RecX from Bacteroidales belongs to a family of proteins that regulate the recombination protein RecA. The site considered here is mostly helical, with a hydrophobic patch beside a stretch rich in charged side chains.

Target sequence: MMNERQPITLEAARIRMADICARSEQCEADIKQKLYKLGLTSSQTAETINFLKENKFIDNKRFARSFSRDKCRFSSWGKYKIQTALAAKRLRPDEIAEGLSAIDENDYHAALMRTAIAKARTLDLFGESGRDNRMRLYRHIMARGFEPSLASEAVKNILRDPSLTSKS

The starting binder is an 88-residue minibinder with two helices: MSLEERLQYAIDRVRDVKEDIRSFREMARSDFDKIEERLERILSAGGDEREELSREIQQYISSIASEGEDLRNRISLLKGLIKLVLSQ

A model of the two together, with the target as the first chain:
Amino acid sequence: MMNERQPITLEAARIRMADICARSEQCEADIKQKLYKLGLTSSQTAETINFLKENKFIDNKRFARSFSRDKCRFSSWGKYKIQTALAAKRLRPDEIAEGLSAIDENDYHAALMRTAIAKARTLDLFGESGRDNRMRLYRHIMARGFEPSLASEAVKNILRDPSLTSKS
Amino acid sequence: MSLEERLQYAIDRVRDVKEDIRSFREMARSDFDKIEERLERILSAGGDEREELSREIQQYISSIASEGEDLRNRISLLKGLIKLVLSQ
């Protein structure tokens, strides 16, 4: 078995991490993990993180904004689900708040209704099991991270306008 | 790390940003066409249709604005990478 790995220099680590950041938005915790996998010591990791932060290659508030917009638009996540994911990435409450505040209200409403309509189309909301299925719809919307009042309103809107769940 | 390797990182990210700019131009042109069409339809729309048109217009412009911010951030990060690569 050949063991050809060379220790990465701090200069090389800086350039590789800066390149990764320029390719796509990164949070501090994810960069720390990548540096650990490269074999850097805790001291080397802290030094590299400070360099990346000082030069704005990473910025958790900027990451939170990008992450929140993307999850809302492309994954139809509610704010509670986004918040949980950002907390798992070790962002601070003020950084999470900045991310959530970047979500466009109209985008959020669209994500809510996409979630609700897609699930509603799989359920018989009016038949013998309609009460149970309306509760299943509500729970599904909640599980995607949407607020209870919004989940309730989405269910009511679908019940009021059956054309929302009709095939077009 | 050799100069060639450092330069290749920057070259690759320049290529990415070039494609991002092309993609943004196409998306923005298409979305502004959709905005214009919907603004003209508001003149004859009433009630619920006008409300839905307004929501759609605001979504398109918000999307364009946020994509523009993301592109600006990518260019700013590219600037930093180029500076880092050339400083060695």

All structures and outcomes here are model predictions, and none has been checked by experiment.

## Positions 55, 81 and 85

What does R55L+L81F+V85F do to the starting design? The binder's Leu81 rests against the target's Ala18 and Asp19, while Arg55 only grazes Asn106 and His109, and Val85 grazes Ile15.

Predicted affinity is far lower, and the model cannot place the binder reliably. Two new rings a turn apart may crowd the interface, but no single mutation can be blamed.

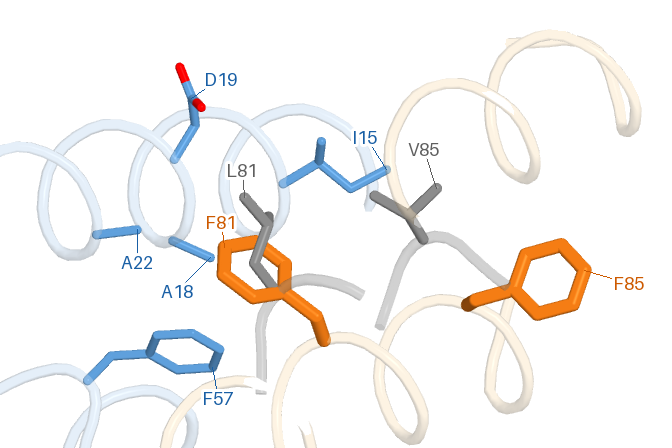
L81F and V85F near the target's Ile15, Ala18 and Asp19, with old side chains gray, new ones orange and target residues blue. Here and below, any dashes link polar atoms that lie close in one sampled model; the text follows the consensus of the predictions, so the two can differ.

## Positions 13 and 63

How does R13D+S63P fare? The binder's Arg13 forms a salt bridge with the target's Asp19 and lies against Ala22 and the like-charged Arg23. Ser63 brushes the target's Arg73.

Predicted affinity drops sharply, leaving no dependable pose. Aspartate would probably repel Asp19, and proline tends to break a helix; either could suffice.

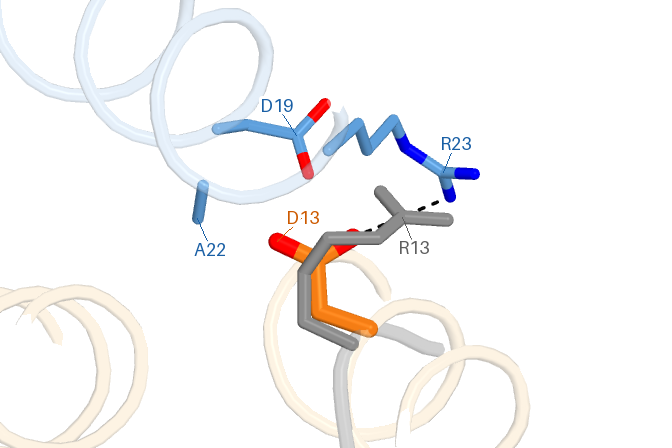
R13D with the target's Asp19, Ala22 and Arg23.

## Positions 63, 66 and 80

What about S63A+S66D+G80N? The binder's Ser66 touches the target's Arg69 and hydrogen-bonds to Arg73. Ser63 and Gly80 just reach Arg73 and Phe57, respectively.

Predicted affinity is higher, and this variant becomes the current lead. Asp66 forms salt bridges with both arginines, and Ala63 settles against Arg73. Asn80 meets Phe57 and hydrogen-bonds to the backbone of the target's Asn55. Together these gains seem to outweigh Asp66's closeness to the target's Asp107 and a lost hydrogen bond from Ser62 to the target's Asp104.

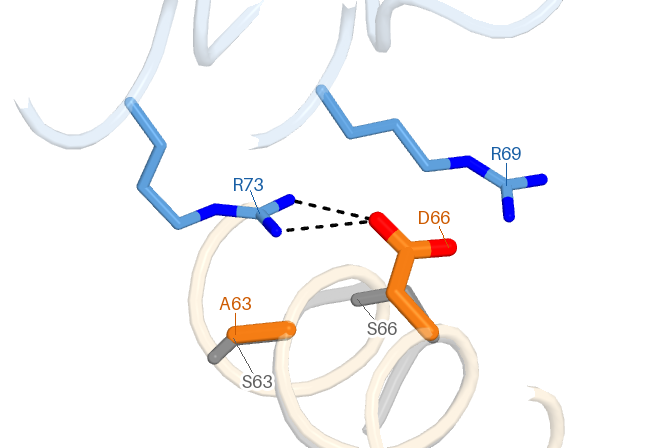
S66D and S63A with the target's Arg69 and Arg73.

## Positions 16, 81 and 84

Where does D16H+L81I+L84I take us? The binder's Asp16 skims the target's Arg23, Leu81 covers Ala18 and Asp19, and Leu84 sits against Ile15 and Phe51.

The variant has much lower predicted affinity and no reliable placement. Isoleucine branches closer to the backbone than leucine and may fit these spots poorly, though His16 could also contribute.

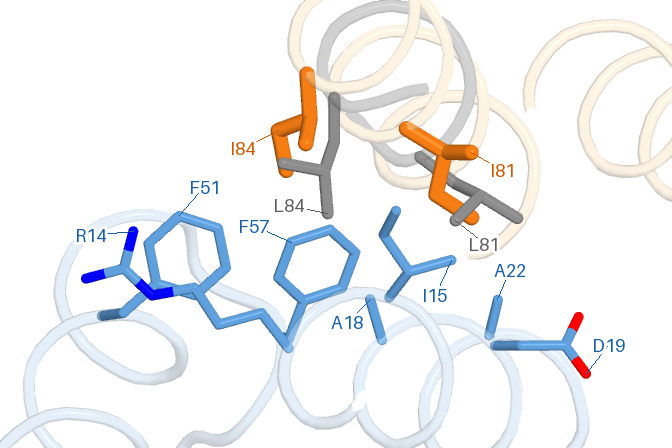
L81I and L84I near the target's Ile15, Ala18, Asp19 and Phe51.

## Positions 69 and 73

What follows from E69L+N73G? The binder's Glu69 makes salt bridges with the target's Arg65 and Arg69, and Asn73 leans on Arg62.

Predicted affinity is far lower. Neither new residue keeps a lasting contact, and fresh contacts from the binder's Tyr9, Arg55 and Gln58 do not compensate. The lost charge pairing probably matters, and glycine may also loosen the helix.

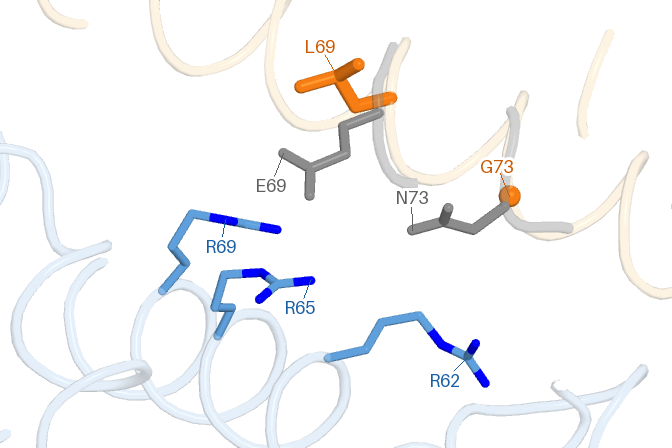
E69L and N73G with the target's Arg62, Arg65 and Arg69.

## Positions 1, 9 and 62

What would you expect of M1Y+Y9N+S62Y? The binder's Met1 touches the target's Ala12 and Ile15, Tyr9 lies across Ile15 and Asp19, and Ser62 meets Asp104.

Predicted affinity falls steeply, and the pose becomes uncertain. Asn9 offers less nonpolar surface, and Tyr62 may be too bulky, but these explanations cannot be separated.

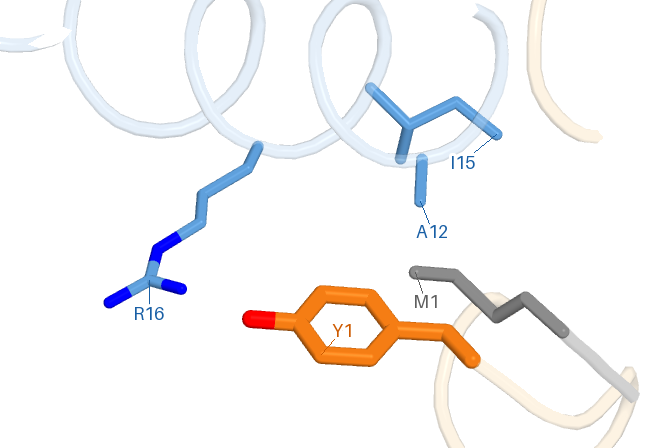
M1Y with the target's Ala12, Ile15 and Arg16.

## Positions 6, 58 and 77

How does the binder respond to R6K+Q58I+L77M? Its Arg6 rests on the target's Ile15, Gln58 grazes Asn106, and Leu77 contacts Ala22 and Phe57.

Predicted affinity is much lower. Met77 and Ile58 keep the old partners, but Lys6 lets go of Ile15. The binder's Met1 also leaves Ala12 and Ile15, and Arg13 leaves Ala22. Despite new contacts from Tyr9 and Leu81, the first helix may be less well seated.

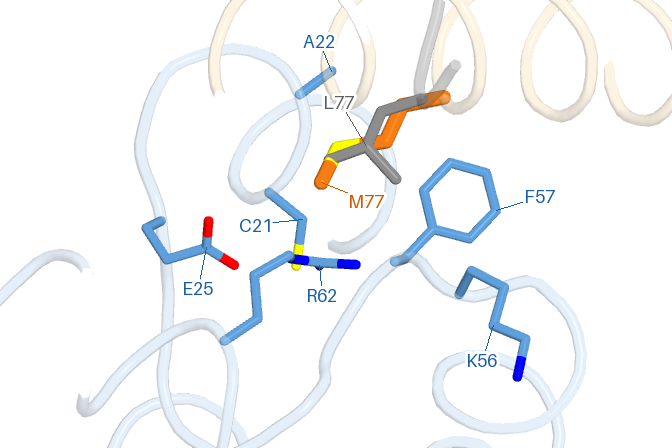
L77M near the target's Ala22, Phe57 and Arg62.

## Positions 81 and 84

What happens with L81Y+L84K? The binder's two leucines cover the target's Ala18 and Asp19, and Ile15 and Phe51, respectively.

Far lower predicted affinity results. The binder adopts a different pose, with neither new residue holding onto the target. Burying a hydroxyl and a charge on this largely hydrophobic patch is probably costly.

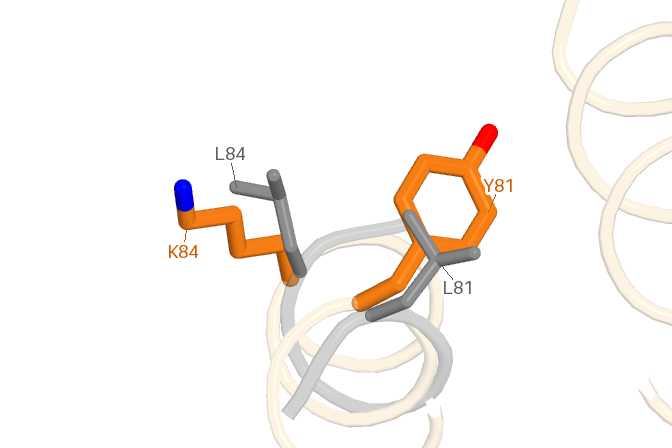
L81Y and L84K, with the old binder overlaid on the new pose and no target residue close enough to draw.

## Positions 9, 77 and 88

How does Y9F+L77A+Q88S compare? The binder's Tyr9 contacts the target's Ile15 and Asp19, Leu77 contacts Ala22 and Phe57, and Gln88 touches Glu11.

Predicted affinity is lower. Phe9 keeps tyrosine's contacts, but Ala77 no longer reaches Phe57, and Ser88 only brushes Glu11 and Ile15. A gap beside Phe57 is a plausible cause.

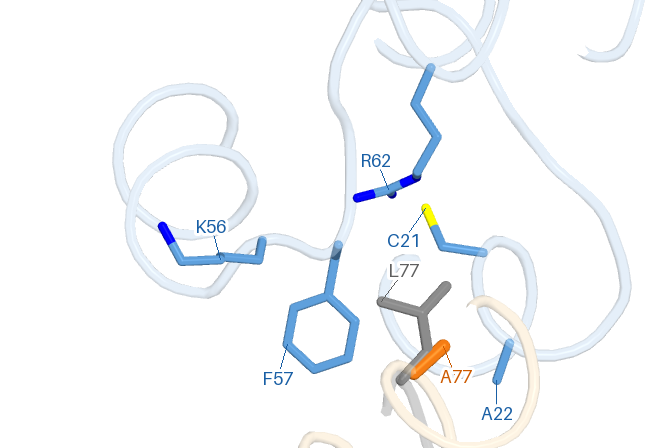
L77A near the target's Ala22 and Phe57.

## Positions 9, 77 and 81

And Y9L+L77I+L81F? Again, the binder's Tyr9 meets the target's Ile15 and Asp19, and Leu77 meets Ala22 and Phe57. Leu81 sits over Ala18 and Asp19.

Predicted affinity is higher, making this the current lead. Ile77 adds the target's Arg62, and Phe81 extends to Ala22 and Phe57, while Leu9 retains only Asp19. Elsewhere, the binder's Ser62 bonds to Asp107 and its Asp70 pairs with Arg69, while Met1 and Gln88 release Ala12 and Glu11. Fuller hydrophobic packing likely helps. L81F also appeared in the first variant, so its effect apparently depends on the accompanying residues.

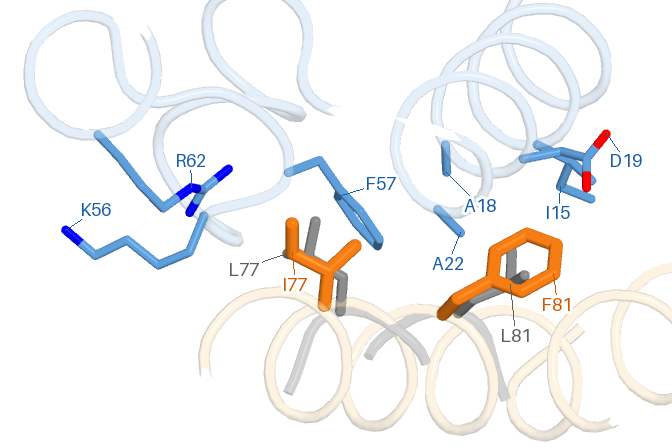
L77I and L81F with the target's Ala18, Asp19, Ala22, Phe57 and Arg62.

## Positions 62 and 77

What does S62L+I77V bring? The binder's Ser62 touches the target's Asp104 and hydrogen-bonds to Asp107. Ile77 contacts Ala22, Phe57 and Arg62.

Predicted affinity is far lower. Leu62 loses the hydrogen bond and scarcely meets Asp104, while Val77 falls short of the target's Arg62. Both tyrosine and leucine at 62 accompany large losses, suggesting that this acidic spot prefers a small polar partner.

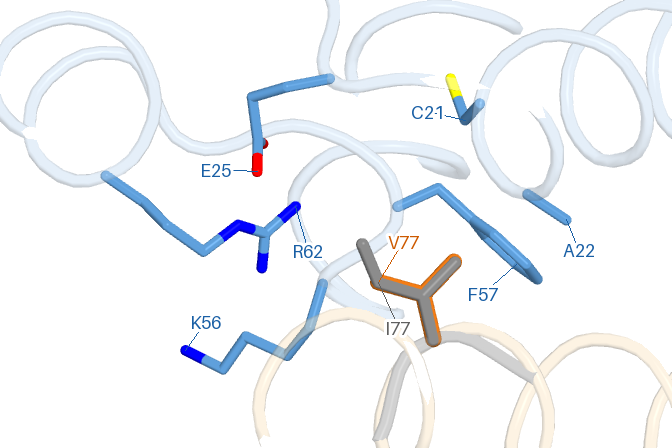
I77V near the target's Ala22, Phe57 and Arg62.

## Positions 59 and 70

Which way does Q59V+D70K go? The binder's Gln59 lies against the target's Asn106. Its Asp70 forms a salt bridge with Arg69 but also sits near the target's own Asp70.

The variant has higher predicted affinity and becomes the current lead. Lys70 gives up Arg69 and pairs with the target's Asp70. Val59 stays on Asn106, joined by the binder's Gln58. Turning repulsion into attraction is a likely benefit, though Val59 may share the credit.

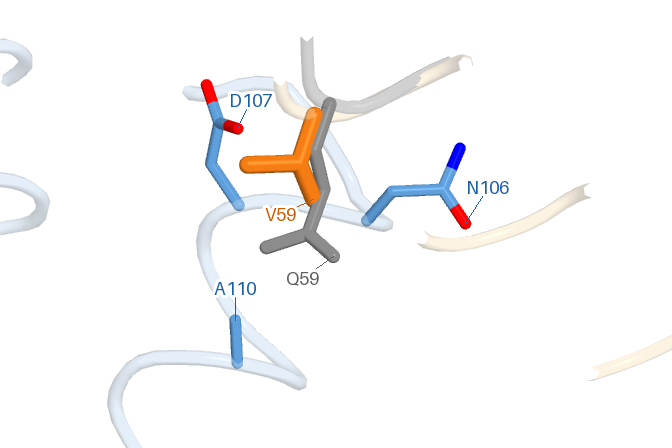
Q59V with the target's Asn106, Asp107 and Ala110.

## Positions 29 and 65

What comes of R29A+A65S? Neither binder residue has a persistent contact with the target.

Predicted affinity is about the same, and the current lead stays. The replacements make no lasting contacts either, which probably explains the indifference.

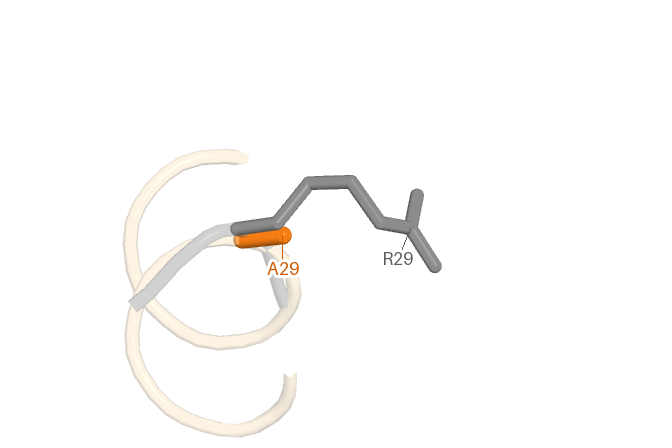
R29A, with no target residue close enough to draw.

## Positions 3, 58 and 88

How about L3F+Q58G+Q88S? The binder's Leu3 has no regular target partner, Gln58 touches the target's Asn106, and Gln88 now touches Ile15.

Predicted affinity is essentially unchanged, so the mutations are not kept. Phe3 remains unengaged, while Gly58 and Ser88 only skim the target. These peripheral contacts seem to contribute little.

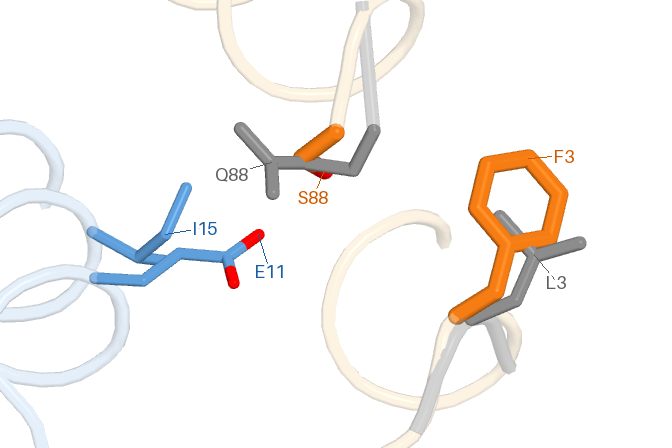
Q88S and L3F, with the target's Glu11 and Ile15.

## Positions 80 and 81

What is the effect of N80Q+F81R? The binder's Asn80 bonds to the backbone of the target's Asn55 and touches Phe57. Phe81 spans Ala18, Asp19, Ala22 and Phe57.

Predicted affinity is much lower, with no trustworthy pose. Even with Asp19 nearby, arginine probably suits this patch poorly, and the longer glutamine may miss the backbone bond.

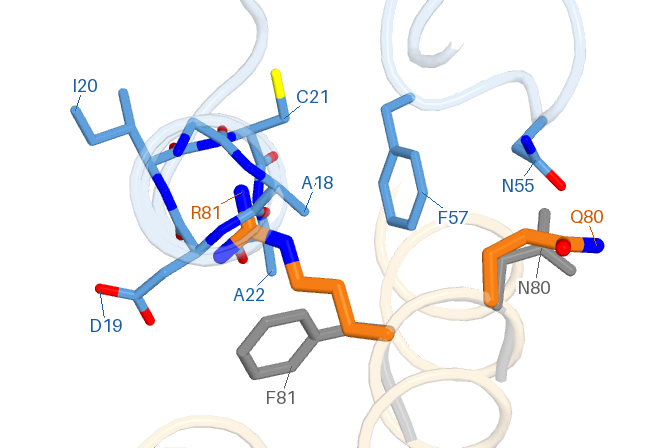
F81R and N80Q, overlaid on the earlier design's pose, near the target's Ala18, Asp19, Asn55 and Phe57.

## What this target wants

The best design carries Y9L+Q59V+S63A+S66D+D70K+L77I+G80N+L81F, with a confidently modelled interface and far higher predicted affinity than the start.

Final sequence: MSLEERLQLAIDRVRDVKEDIRSFREMARSDFDKIEERLERILSAGGDEREELSREIQVYISAIADEGEKLRNRISILKNFIKLVLSQ

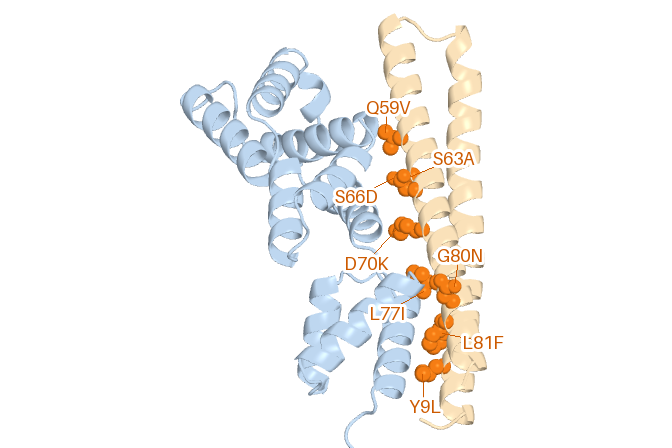
The final complex, with the target pale blue, the binder pale orange and side chains that differ from the start as orange spheres.

Since mutations always came in groups, preferences at single positions are inferences. The predictions favor a hydrophobic row of binder residues, Ile77, Phe81 and Leu84, over the target's Ile15, Ala18, Ala22, Phe51 and Phe57, with Asn80 bonding to the backbone alongside.

They also favor matched charges: the binder's Asp66 and Glu69 against the target's Arg65, Arg69 and Arg73, Lys70 against Asp70, and Arg13 against Asp19. A small polar residue at binder position 62 suits the target's Asp104 and Asp107.

They disfavor polar or charged groups at binder positions 81 and 84, a smaller side chain at 77, bulk at 62, removing the charge at 69 or reversing it at 13, and proline or glycine in the middle of the binding helix.